Minibinder design against acireductone dioxygenase

The target was acireductone dioxygenase from Pseudomonadaceae, an enzyme of methionine salvage. All structures and outcomes here were computed, and none was measured.

Target sequence: MPLLAIYPRDRLMFPDKVLTHAEDIQRHLADFGVGLHCLPAPRLSESAAPEGFLDLLVDEPAVATLRYAEIFHHAAPPAYAEQSDADAQPVHQHPESTARWLLKGTGSFCLFAADGLYYLECRPGDLLLLPAGMPHAFLPRVGQPGCVLRLAAKADDLTSLASPDCSLQGFQPLD

Starting binder, 78 residues: GQIFDLEIDGVKLTIRVDRKVNDKGDYFDVYVESDDPNVEVTVIAFEHNGRLKLLIGLVDKDTGKPVPRRLKAPLLNN

Folding the sequences together gives this model.
Amino acid sequence: MPLLAIYPRDRLMFPDKVLTHAEDIQRHLADFGVGLHCLPAPRLSESAAPEGFLDLLVDEPAVATLRYAEIFHHAAPPAYAEQSDADAQPVHQHPESTARWLLKGTGSFCLFAADGLYYLECRPGDLLLLPAGMPHAFLPRVGQPGCVLRLAAKADDLTSLASPDCSLQGFQPLD
Amino acid sequence: GQIFDLEIDGVKLTIRVDRKVNDKGDYFDVYVESDDPNVEVTVIAFEHNGRLKLLIGLVDKDTGKPVPRRLKAPLLNN
């Protein structure tokens, strides 16, 4: 099951709310244009070409126009107890809509909405739709390697633009 | 409700968690007592993947800053 923790904008070390029901999570994310689709975990090898994963999404209208894909692989990250805020992944955005499909491993997206930080834990099969200009970062689960399919209409849409007004300083993710 | 007696960084806590139901499903009411008057305690209770979890935040009232450790989910027995 996905999980959403909501942190107030001025206090990122402890959330105000934790949601664990998919319909509630989807409604909250929709308020700022983010979509979540909980699909079955894909059963392709992690060495498969991105096109093979796109073929599994042929019946998903939410990503019908996102025909460019690439696979992002990540190592198992270390425990957060020994990290400083300077080690946090930079917050970024994209000029056009993109999507993320978790293929293997658990990972979380930090989404910066007007009212606060939305920390969304995703599992294999979860498809996340990010609107143009959505400031975000990806935090993989401690101790788990994994991979994410990144989707866009064209490769240039996956170029990261800085989000200098958004910071993870002081942020304490859930375990 | 379940009652949890915990000690975190020298602060003794008693936490009572009551499962309630509304028209959207289960939710939890949480009641907290602490043995340290200088520490504010915030608890969020939720159920995820069939397990009750507690997030416990400690804040030093004099400084307004957190007591220095990220908290883990507590033991689920009384």

The site lay mainly near the target's N-terminus and was largely hydrophobic. Binder T42, I44 and L55 rested on target F14, with the last two also reaching P15 and L55 reaching L174. Binder F46 covered target L3, V18 and T20, and binder P66 met target M13. Each trial mutated the reference, meaning the best design so far.

Trial 1. E to Y at position 47 with H to D at position 48 scored far below the reference. On the binder's fourth strand, E47 had grazed target T20, while H48 had lain against L3 and hydrogen-bonded to the M1 backbone. The mutant had no reliable pose. Aspartate may suit the hydrophobic L3 poorly, but neither mutation was tested alone.

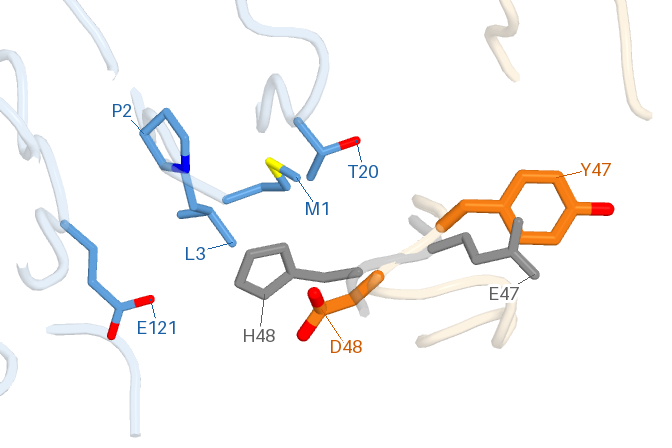
E to Y at 47 and H to D at 48 near target M1, L3, T20 and E121, with old side chains gray, new ones orange and target residues blue. Dashes in these pictures mark polar contacts in a single prediction; some don't hold up in repeat predictions, and the text doesn't count them.

Trial 2. L to I at position 55 was predicted to be deleterious. From the fifth strand, leucine had fitted against target F14, P15 and L174, whereas isoleucine gave no dependable placement. Both are hydrophobic, so the cost probably came from shape, as isoleucine branches nearer the backbone.

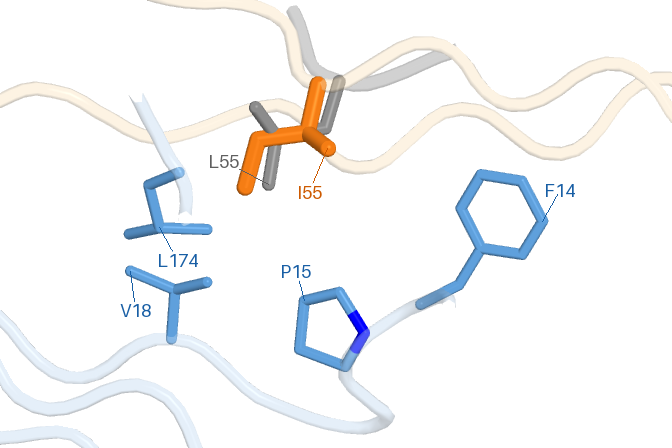
L to I at 55, with target F14, P15, V18 and L174.

Trial 3. H to Y at position 48 with R to F at position 70 left predicted affinity unchanged. Tyrosine kept the contact with target L3 and exchanged the M1 hydrogen bond for bonds to E121 and R141, suggesting that another polar ring could serve here. On the sixth strand, R70 had brushed target Q172 and P173; phenylalanine made no lasting contact.

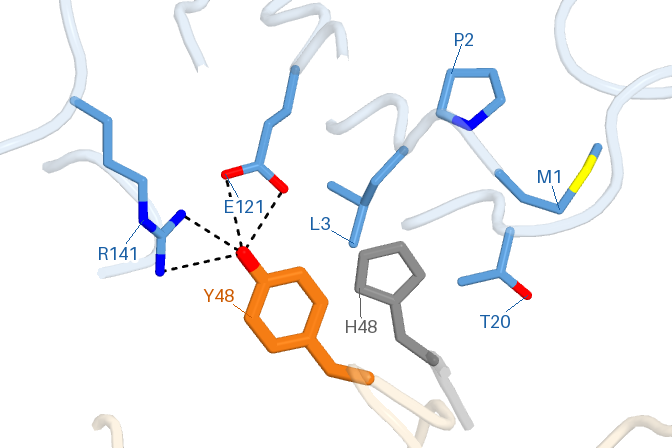
H to Y at 48, with target M1, L3, E121 and R141.

Trial 4. With E to L at position 47, predicted affinity fell. The model could no longer place the binder with confidence. Glutamate had only skimmed target T20, so the contacts did not explain the loss.

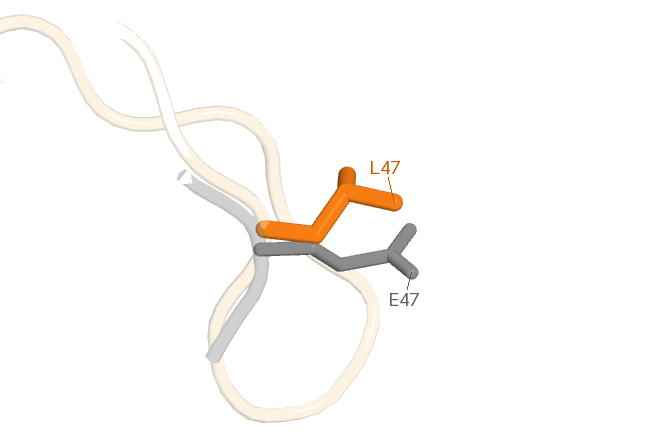
E to L at 47, with no target residue near enough to draw.

Trial 5. E to N at position 47 with H to Q at position 48 scored below the reference, and the pose became uncertain. Glutamine can form hydrogen bonds but lacks the ring that had met target L3. That may have mattered, although the change at 47 could also have been responsible.

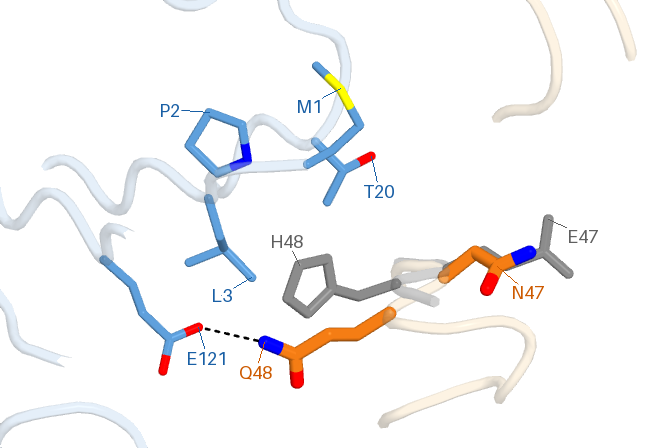
E to N at 47 and H to Q at 48, with target M1, L3, T20 and E121.

Trial 6. I to V at position 56 with R to K at position 70 was predicted to be neutral. Valine, on the fifth strand, grazed target F14 as isoleucine had, and lysine retained only a faint touch on Q172. The binder shifted, adding contacts with target M1, Q172 and P90 through other residues, to no net benefit.

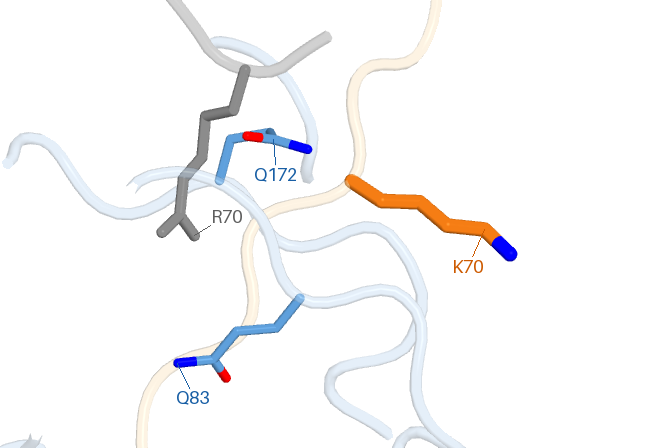
R to K at 70 near target Q83 and Q172, with the old binder overlaid on the new pose.

Trial 7. F to M at position 46 with E to R at position 47 scored level with the reference. The packing of F46 against target L3, V18 and T20 disappeared, and neither new residue held a contact. Because the binder adopted a different pose, the tie said little about whether methionine could replace the ring in the original one.

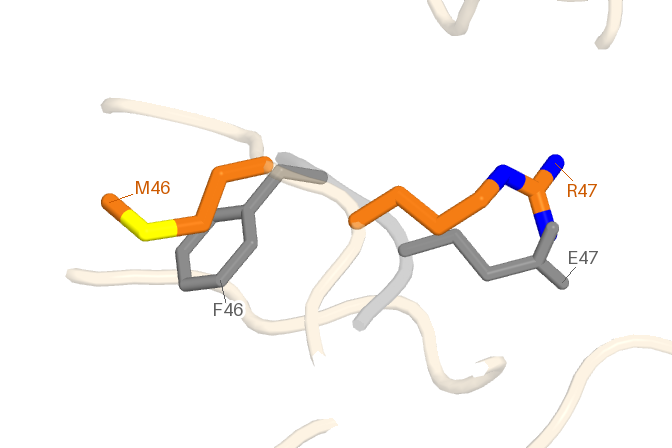
F to M at 46 and E to R at 47, with the old binder overlaid on the new pose and no target residue within drawing range.

Trial 8. Predicted affinity fell with E to D at position 47 and I to V at position 56. D47 formed a backbone hydrogen bond to target T20, and V56 still skimmed F14. The binder shifted, picking up target M1, P77 and Q83 and moving its K24 away from the like charge of target R27. These apparent gains left the decline unexplained.

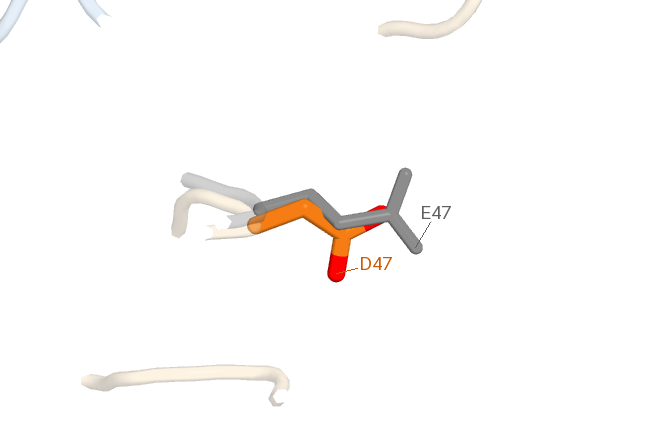
E to D at 47, with no target residue close enough to show.

Trial 9. N to F at position 49 was predicted to be neutral. This binder loop residue went from brushing target M1 to lying against R141, as aromatic rings often do with arginine. In the shifted pose, binder H48 also hydrogen-bonded to target E121, yet the new contacts brought no advantage.

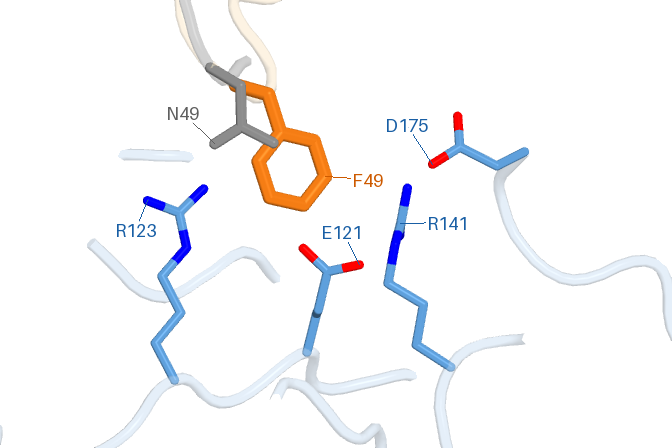
N to F at 49 near target E121, R123, R141 and D175, with the old binder overlaid on the new pose.

Trial 10. T to I at position 42 with N to M at position 49 scored below the reference. T42, on the fourth strand, had rested against target F14, and N49 had been marginal. No credible pose remained. Since position 49 had tolerated phenylalanine, crowding by isoleucine was a plausible but unproven cause.

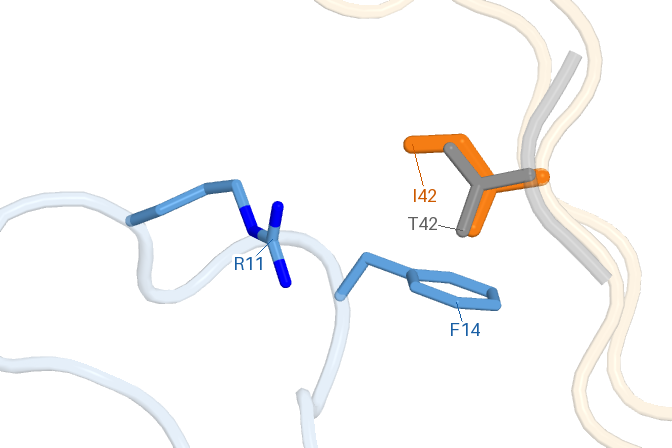
T to I at 42, with target R11 and F14.

Trial 11. L to A at position 55 with G to R at position 57 was predicted to be strongly deleterious, and the binder's placement became unreliable. Alanine removed most of the side chain that had covered target F14, P15 and L174, a likely cost given trial 2. Arginine added bulk on the same strand, where glycine had scarcely met F14, but its share could not be separated.

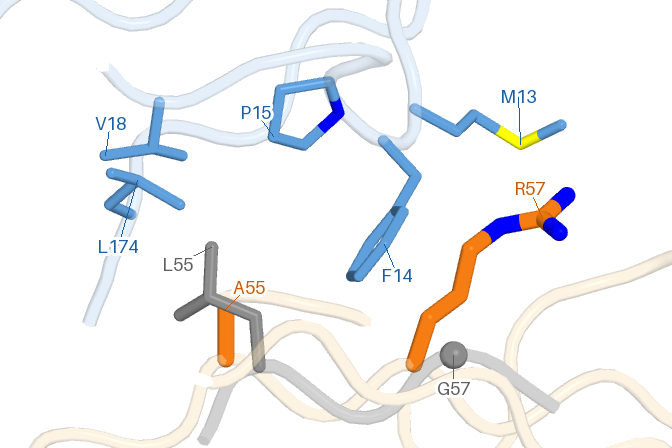
L to A at 55 and G to R at 57, with target M13, F14, P15, V18 and L174.

Trial 12. P to F at position 68 raised predicted affinity sharply, and this design became the reference. The sixth-strand proline had made no stable contact, whereas phenylalanine lay against target R11 and F14, probably covering more of that hydrophobic patch. Elsewhere, binder T42 and I44 left F14, and F46 traded target T20 for L174. Binder D26 and H48 gained hydrogen bonds to target H21 and E121, respectively.

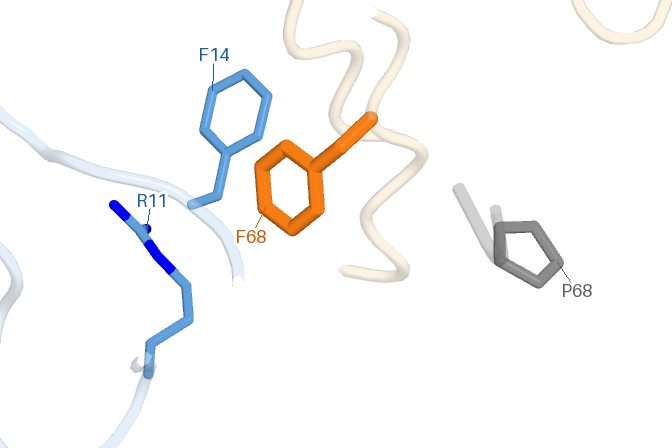
P to F at 68 near target R11 and F14, with the old binder overlaid on the new pose.

Trial 13. V to R at position 21 with G to R at position 57 scored above the reference, and both were kept. Position 21, on the second strand, stayed clear of the target. R57 took over the target R11 contact from F68 and lay along F14, its long side chain perhaps packing well enough to offset repulsion from R11. Binder I44 regained F14, and N49 bonded to target R123. Neither mutation was isolated, but the result pointed to the lost leucine as the likelier problem in trial 11.

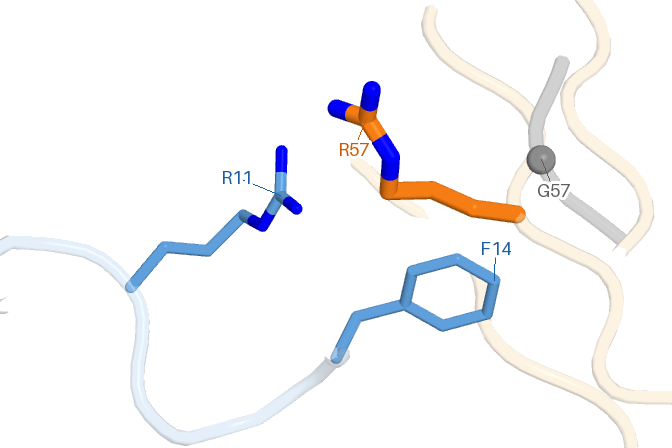
G to R at 57, with target R11 and F14.

Trial 14. N to D at position 49 with K to M at position 53 was predicted to be deleterious. N49 lost its hydrogen bond to target R123, and the fifth-strand K53 its light touch on D175. The binder took another pose, with neither replacement engaged. Its added net negative charge may have been unfavorable near the target's acidic C-terminus.

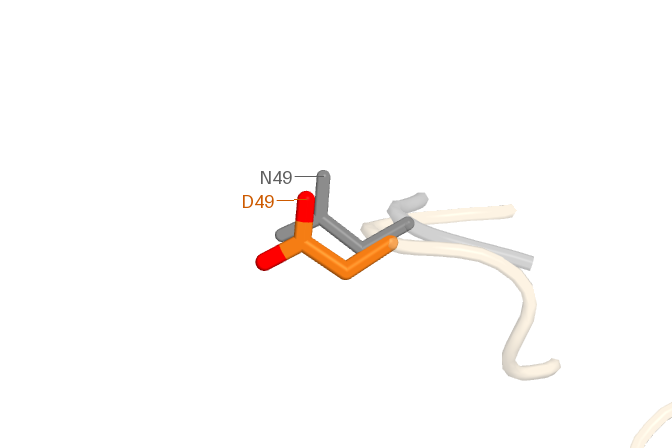
N to D at 49, with the old binder overlaid on the new pose and no target residue near enough to draw.

Trial 15. E to R at position 47 with P to E at position 66 was predicted to be beneficial, and both entered the reference. R47 grazed target L3 and T20 just as glutamate had. Position 66, by now out of contact, gained a faint touch on the oppositely charged target R11. Binder H48 settled against target L174 and D175, and K53 hydrogen-bonded to the L174 backbone, while N49 lost R123. The gain may therefore have been indirect, and neither mutation could be credited alone.

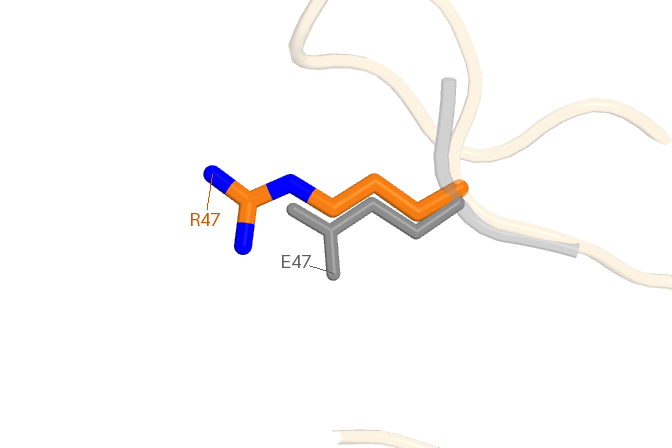
E to R at 47, with no target residue within drawing range.

Trial 16. K to L at position 12 did not move predicted affinity. Neither side chain engaged the target from this spot on the second strand, which probably explained the tie.

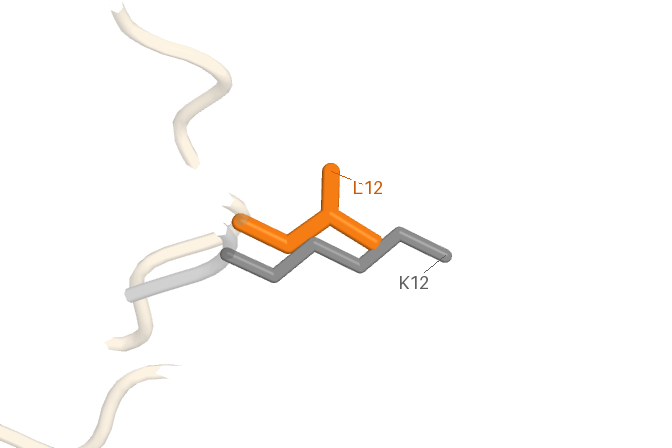
K to L at 12, with no target residue close enough to show.

Trial 17. D to S at position 35 with K to A at position 53 scored about the same as the reference. Loop position 35 made no steady contact either way. Alanine gave up the hydrogen bond to the target L174 backbone, so that bond appeared dispensable.

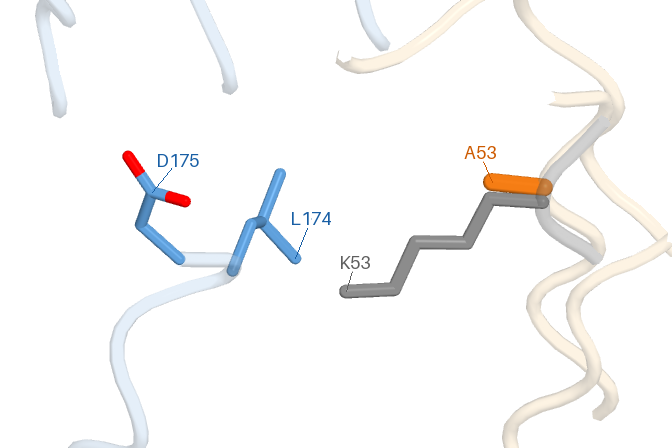
K to A at 53, with target L174 and D175.

The best design came from trial 15. It scored far above the start and had a confidently predicted interface, carrying P to F at 68, V to R at 21, G to R at 57, E to R at 47 and P to E at 66.

Final binder: GQIFDLEIDGVKLTIRVDRKRNDKGDYFDVYVESDDPNVEVTVIAFRHNGRLKLLIRLVDKDTGKEVFRRLKAPLLNN

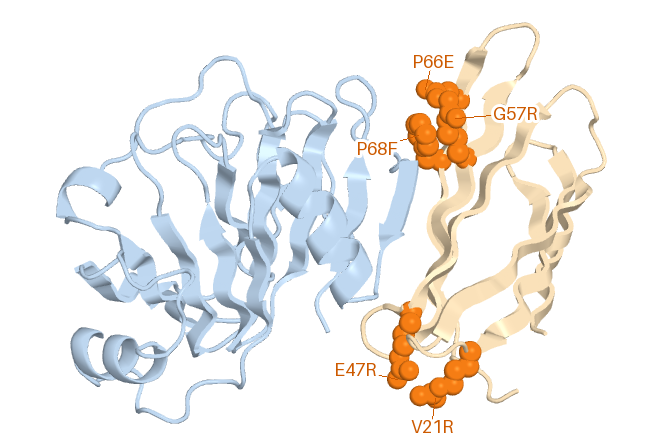
The final complex, with the target pale blue, the binder pale orange and side chains that differ from the start as orange spheres.

The predictions favored a strand face that covered target F14, P15, V18, L3 and L174. Binder T42, I44, F46 and L55 supplied that surface, and an aromatic ring at 68, finally against target M13 and F14, gave the clearest gain. Position 57 accommodated a long arginine beside F14. Position 48 suited a polar ring, histidine or tyrosine, able to pack on L3 and bond to E121. Around the rim, binder K24 formed salt bridges with target E23 and D24, while binder D26, N49 and R70 hydrogen-bonded to target H21, R141 and the Q172–P173 backbone, respectively.

The predictions argued against reshaping or shrinking L55 and against leucine at 47, where arginine was the only replacement not accompanied by a loss. Isoleucine at 42, aspartate or glutamine at 48 and aspartate at 49 were also suspect, though each was tried only in a pair. Added rim contacts did not reliably raise predicted affinity.